Scientist: The target is a phosphotyrosine protein phosphatase I domain-containing protein from Candidatus Uhrbacteria bacterium.

Target sequence: MGMKILTMCAFGKNRSRYLAEYLEKKGYDTDFAGVCQDHDEVQEKIDVADVIIAVHPDIKEQLQLWYDVKQKMIIGLNVEDRPEVVLPEGKTLDGEAWGDFQEKEVYPKLIKDIEERLK

Starting minibinder: QITREEIEEFFEKYKGMPEDQADDRIADFVHEHYPMNPKNPQLIYLMAKARENGSEEDLEEVIEYIRENQ

Folding the sequences together gives this model.
Amino acid sequence: MGMKILTMCAFGKNRSRYLAEYLEKKGYDTDFAGVCQDHDEVQEKIDVADVIIAVHPDIKEQLQLWYDVKQKMIIGLNVEDRPEVVLPEGKTLDGEAWGDFQEKEVYPKLIKDIEERLK
Amino acid sequence: QITREEIEEFFEKYKGMPEDQADDRIADFVHEHYPMNPKNPQLIYLMAKARENGSEEDLEEVIEYIRENQ
Repeated sequence: MGMKILTMCAFGKNRSRYLAEYLEKKGYDTDFAGVCQDHDEVQEKIDVADVIIAVHPDIKEQLQLWYDVKQKMIIGLNVEDRPEVVLPEGKTLDGEAWGDFQEKEVYPKLIKDIEERLK
Repeated sequence: QITREEIEEFFEKYKGMPEDQADDRIADFVHEHYPMNPKNPQLIYLMAKARENGSEEDLEEVIEYIRENQ
């Protein structure tokens, strides 16, 4: 019966998965995908979704260019996950530090952004 | 146009890099060669699959996609 939410990031492995799991715990019916996954598989998820949440403006743009989104509602967040884009002087991280960056910086921003939109 | 040799050199340069970080390098590589091409998401996907599987079949699929779409 309820509204189906599809969260999307670049690869469907981190930002979108985390956000979808968060929203599912809040009682929403969710799925997740990445713009850079198999086209037909992603298109099927788009087709059944009522609302799409794109985690970054680039994802929202790529989504609309590569897929048939018809007239579906697309909510755009603004959450970057690459340390070299976010950190001063293009600093890169690897291994555990990269994972810590996701958990400590990226995922909390996803939650903050979506909670603002749910108000 | 990205050549087979450039792809193989790219894979060797980032051999052993964790998947999530390599995905970002693949995206950078594709966007550097084909700025603003709406077909880039599929090329990125195919390259990531070829890197992960390490198979000739997946690499050939990348090459064919480039030939037909880039």

All structures and binding changes here are computed, not observed.

The first trial puts arginine in place of the binder's Asp23, which salt-bridges target Lys13 and touches Phe11, and lysine in place of Tyr45, which lies against target Cys36, Gln37 and Asp38. Is predicted binding better or worse?

Colleague: Far worse, by prediction, with no reliable bound arrangement. Arginine may repel Lys13, and lysine lacks tyrosine's flat ring, but either edit could be responsible.

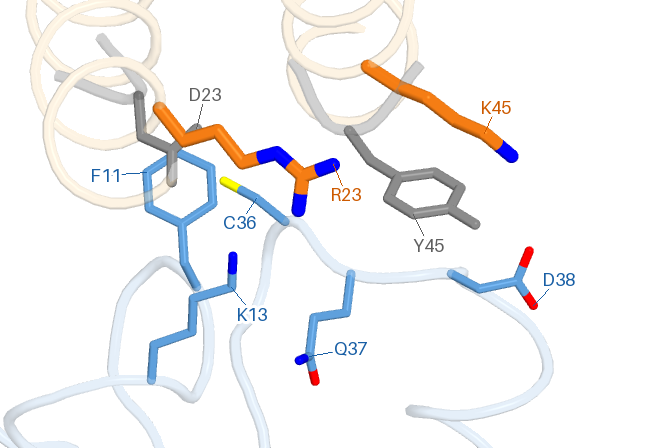
Arginine replacing Asp23 and lysine replacing Tyr45 near target Phe11, Lys13 and Cys36 to Asp38, with old side chains gray, new ones orange and target residues blue. Here and below, any dashes link polar atoms that lie close in one sampled model; only those that persist from model to model count as bonds in the text.

Scientist: Take isoleucine in place of Asp24, which touches target Arg82 near the acidic Asp81 and Glu84, and histidine in place of Tyr65, which grazes target Trp66. Is this variant expected to bind less well?

Colleague: Yes, much weaker binding is predicted. Ile24 meets Arg82 and Pro83, His65 makes no lasting contact, and binder Gln21 leaves target Asp94. Neither edit can be singled out.

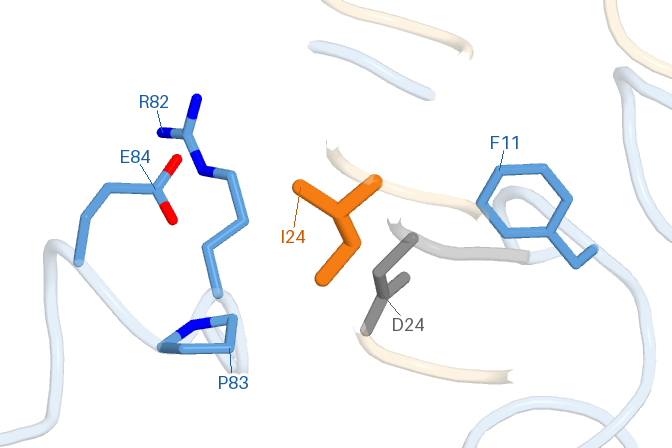
Isoleucine replacing Asp24, with target Phe11, Arg82, Pro83 and Glu84.

Scientist: Would tryptophan in place of that same Asp24 improve the binder?

Colleague: Probably, yes; predicted binding improves, making this the baseline, the design to beat. Trp24 contacts target Ala10, Phe11, Arg82 and Pro83. Its broad ring likely covers nonpolar surface while removing a repelling charge. Binder Gln21 and Gln42 also gain hydrogen bonds, to the target's Leu93 backbone and Asp38 respectively.

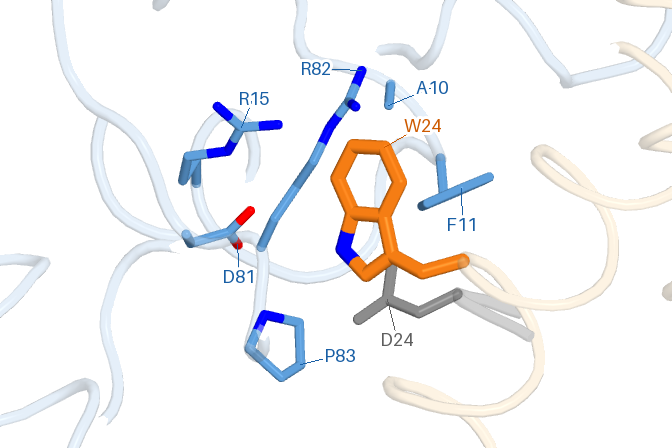
Tryptophan replacing Asp24, with target Ala10, Phe11, Arg82 and Pro83.

Scientist: Imagine phenylalanine in place of Asp20, which hydrogen-bonds to target Asn14 and touches Trp98. How would modelled affinity compare?

Colleague: Predicted affinity is roughly unchanged, so Asp20 stays. The ring rests against target Asn14, Asp81, Pro83 and Trp98, perhaps just offsetting the lost hydrogen bond.

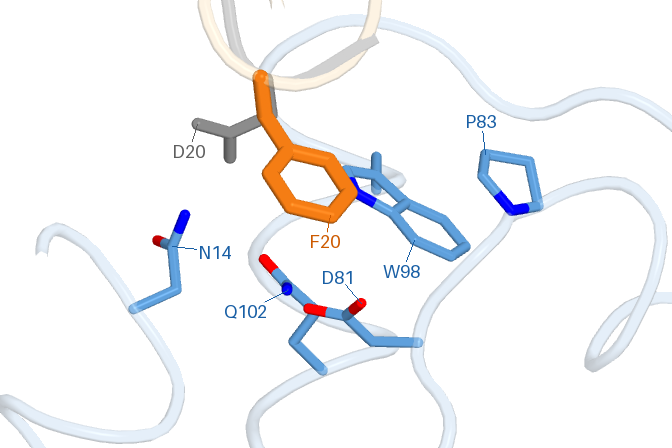
Phenylalanine replacing Asp20, with target Asn14, Asp81, Pro83 and Trp98.

Scientist: Tyr45 now rests on target Gln37 and Asp38. Tell me how arginine in place of Tyr45 compares with the baseline.

Colleague: Predicted binding is far worse, and no dependable pose emerges. Despite the nearby acid, this spot seems to prefer a ring to a flexible positive side chain.

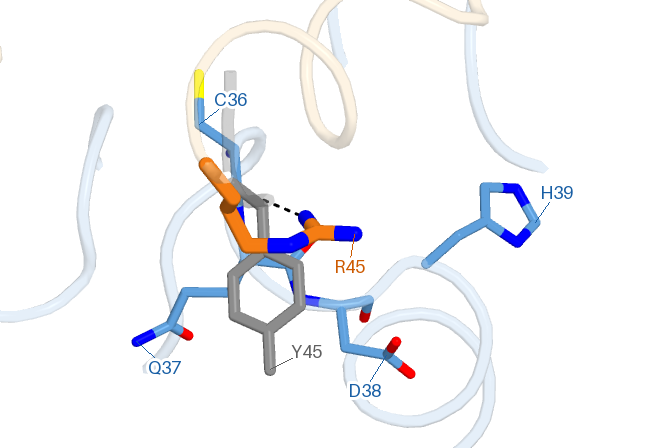
Arginine replacing Tyr45, with target Cys36, Gln37, Asp38 and His39.

Scientist: Is weaker binding predicted with tryptophan in place of Lys39, which leans on target Trp66?

Colleague: Yes, weaker binding is predicted. Trp39 instead reaches target Ala10, Val35, Cys36, Ile59 and Gln62, while binder Gln42 loses its bond to Asp38. Accommodating the ring may shift the binder unfavorably.

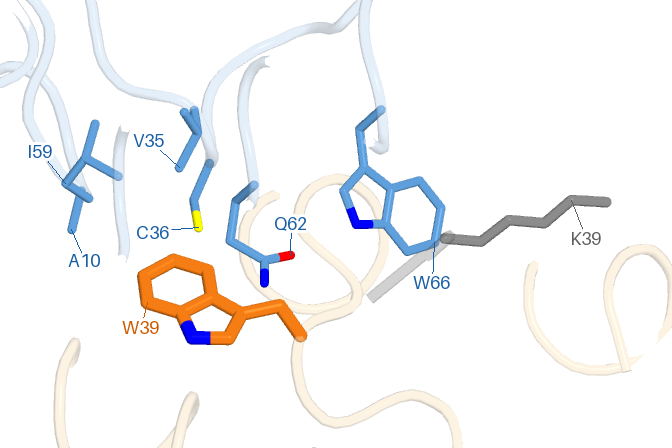
Tryptophan replacing Lys39, with the old binder overlaid on the new pose, near target Val35, Cys36, Gln62 and Trp66.

Scientist: Would valine in place of Ile44, which touches target Cys36, help?

Colleague: Probably not; predicted binding looks unchanged, and Ile44 stays. Valine still reaches Cys36, suggesting that isoleucine's extra carbon adds little.

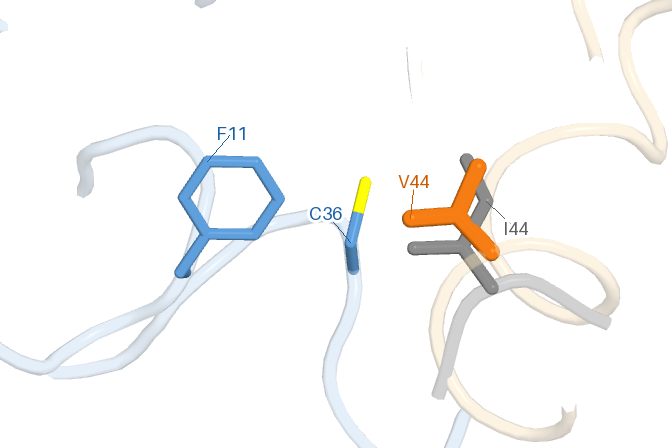
Valine replacing Ile44, with target Phe11 and Cys36.

Scientist: Gln42 hydrogen-bonds to target Asp38 and the His39 backbone, and touches Trp66. Imagine arginine in place of Gln42. What happens to predicted affinity?

Colleague: Computed affinity is much lower. Arginine forms a salt bridge with Asp38 but loses the other two contacts, and several others rearrange. Charge pairing apparently cannot replace the backbone bond.

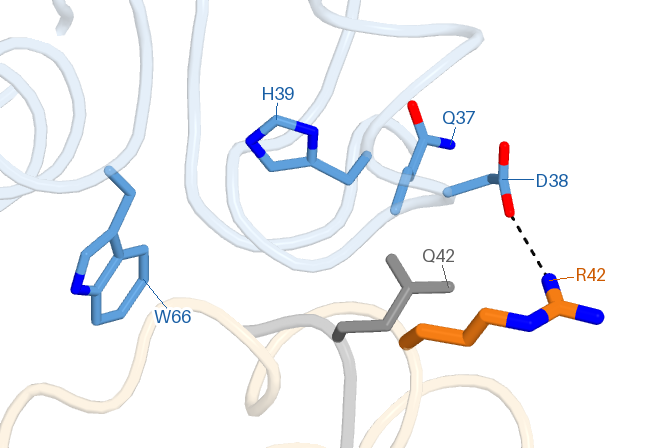
Arginine replacing Gln42, with target Gln37, Asp38, His39 and Trp66.

Scientist: Consider alanine in place of both Asp23, the partner of target Lys13 and Phe11, and Pro38, a loop residue brushing target Trp66. Better or worse?

Colleague: Worse, the predictions say. Ala23 keeps Phe11 but loses the salt bridge, and Ala38 still brushes Trp66. The missing charge pair is a plausible cause, though a looser loop could contribute.

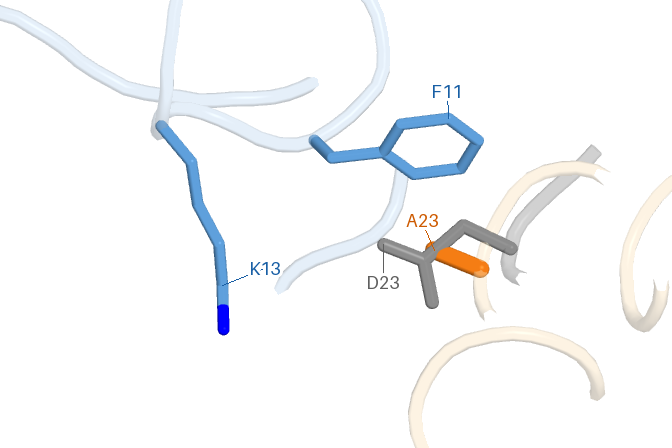
Alanine replacing Asp23, with target Phe11 and Lys13.

Scientist: Is the binder expected to bind less well with alanine in place of Gln42, which contacts target Asp38, His39 and Trp66?

Colleague: Yes, far weaker binding is predicted. Alanine holds no stable contact. As with arginine, the bond to the His39 backbone disappears, which suggests it is an anchor.

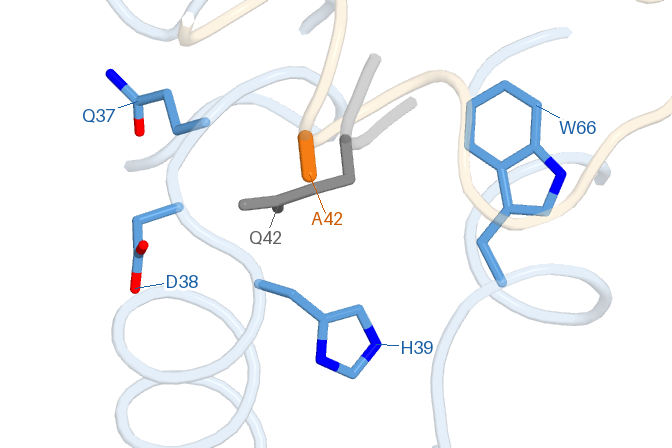
Alanine replacing Gln42, with target Gln37, Asp38, His39 and Trp66.

Scientist: Would leucine in place of Trp24, which covers target Ala10, Phe11, Arg82 and Pro83, be an improvement?

Colleague: Probably not; modelled binding is far worse. Leucine touches only target Arg82 and Trp98. Being nonpolar seems insufficient here: like isoleucine earlier, it misses Ala10 and Phe11.

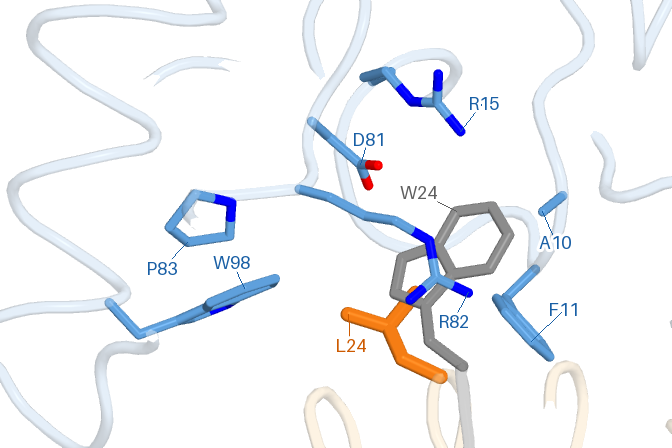
Leucine replacing Trp24, with target Ala10, Phe11, Arg82, Pro83 and Trp98.

Scientist: Imagine only glutamate in place of Pro38, at the fringe of target Trp66. How would computed affinity compare?

Colleague: It is predicted to be lower. Glutamate also just skims Trp66, and binder Lys39 slips off that ring. The contacts explain little; proline may help shape the loop.

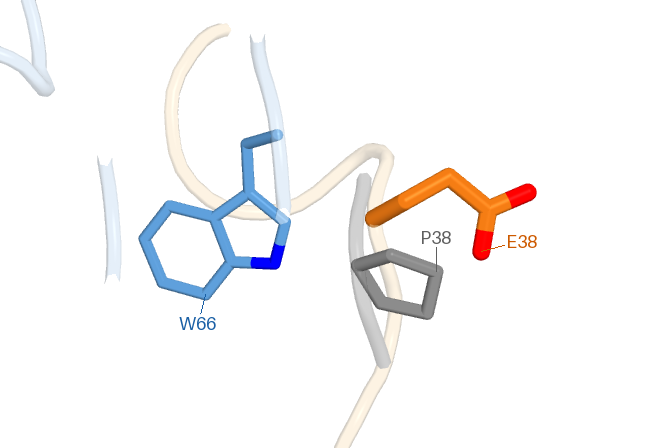
Glutamate replacing Pro38, with target Trp66.

Scientist: Tell me whether glycine in place of Pro41, which sits against target Val35, Cys36 and Trp66, helps or hurts.

Colleague: It helps predicted binding and joins the baseline. Glycine only grazes those residues and Gln37, while binder Asn40 takes over from Lys39 on Trp66. Removing the ring may let this helix settle more comfortably.

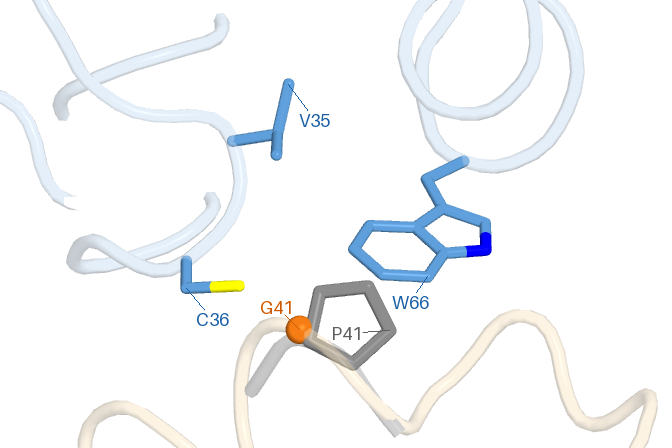
Glycine replacing Pro41, with target Val35, Cys36 and Trp66.

Scientist: Is weaker binding predicted with leucine in place of Ile44, beside target Cys36?

Colleague: Yes, a large loss is predicted. Leucine still touches Cys36, so contacts don't explain it. Isoleucine and valine both branch next to the backbone, and that shape may matter.

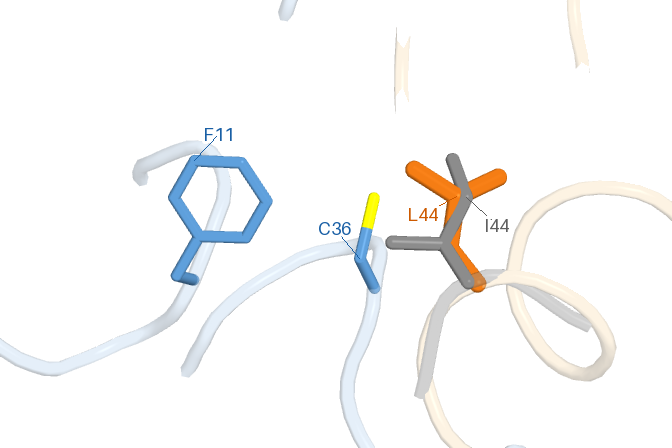
Leucine replacing Ile44, with target Phe11 and Cys36.

Scientist: Take leucine in place of Ala27, which hardly reaches target Phe11, and histidine in place of Gln42, bonded to target Asp38 and the His39 backbone. Would they make the binder better?

Colleague: Probably, yes; predicted binding improves, and both enter the baseline. Leu27 presses against Phe11. His42 keeps the backbone bond and lies against Asp38 and His39. Either could help by adding close contact.

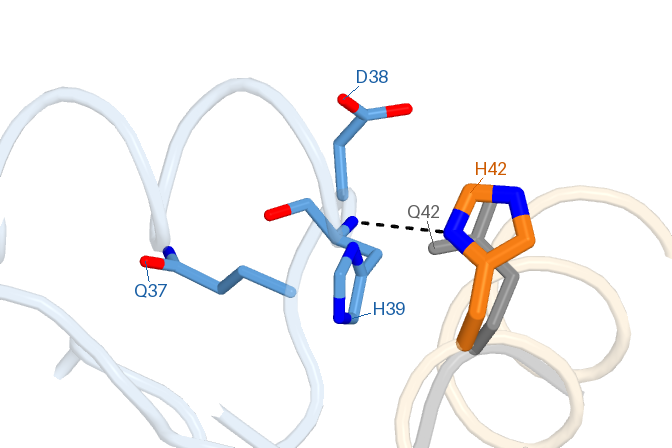
Histidine replacing Gln42, with target Gln37, Asp38 and His39.

Scientist: Imagine alanine in place of Lys39, now without a lasting target contact, and glutamine in place of His42, against target Asp38 and His39. How would predicted affinity compare?

Colleague: Expected affinity is lower. Ala39 stays out of steady contact, while glutamine touches His39 and makes both its earlier hydrogen bonds. Histidine's ring may fit better, but the lysine edit prevents a firm conclusion.

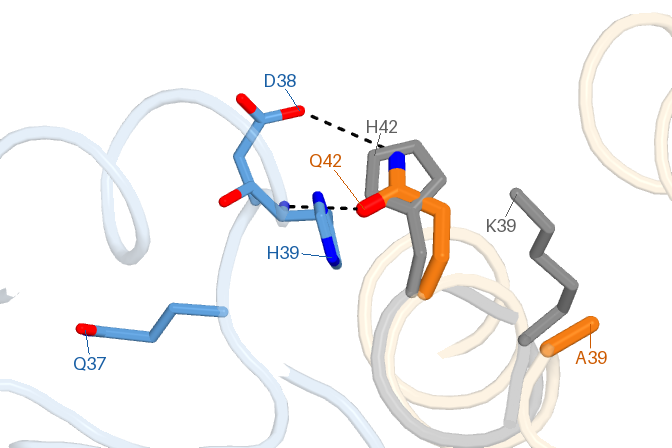
Glutamine replacing His42 and alanine replacing Lys39, with target Gln37, Asp38 and His39.

Scientist: Consider arginine in place of Glu19, which salt-bridges target Lys13, and tyrosine in place of Leu27, against target Phe11. Better or worse?

Colleague: Neither; predicted binding is about equal, so the baseline stands. Arg19 puts positive charge beside Lys13, while Tyr27 touches Phe11 and Cys36 and hydrogen-bonds to target Gln62. A loss and a gain may cancel, or both may be minor.

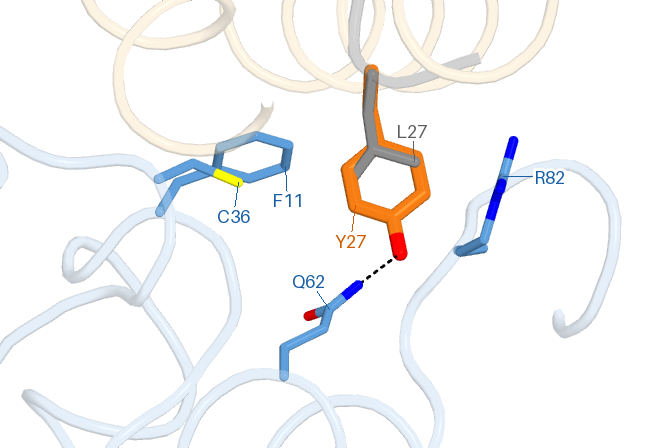
Tyrosine replacing Leu27, with target Phe11, Cys36, Gln62 and Arg82.

Scientist: Which design is best overall?

Colleague: The one carrying Trp24, Leu27, Gly41 and His42, predicted to bind far better than the start.

Final sequence: QITREEIEEFFEKYKGMPEDQADWRILDFVHEHYPMNPKNGHLIYLMAKARENGSEEDLEEVIEYIRENQ

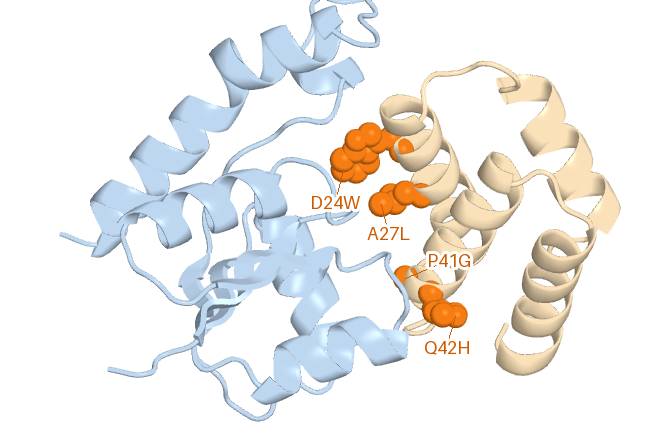
The final complex, with the target pale blue, the binder pale orange and side chains differing from the start as orange spheres.

Scientist: What does this target want from a binder?

Colleague: On the binder's second helix, the predictions favor tryptophan at 24, spanning target Ala10, Phe11, Arg82 and Pro83, and probably a sizeable side chain at 27 against Phe11. The best design also keeps Asp23 and Glu19 paired with target Lys13, Arg25 with Glu84, and Asp28 with Arg82, though none of these was varied alone. Position 20 accepts aspartate or phenylalanine.

On the third helix, they favor glycine at 41, histidine or glutamine at 42 to bond with the target's His39 backbone, isoleucine or valine at 44 against Cys36, and tyrosine at 45 over Gln37 and Asp38. Proline suits the preceding loop at 38.

They argue against leucine at 24 or 44, glutamate at 38, tryptophan at 39, alanine at 42, and arginine at 42 or 45, even with target Asp38 nearby.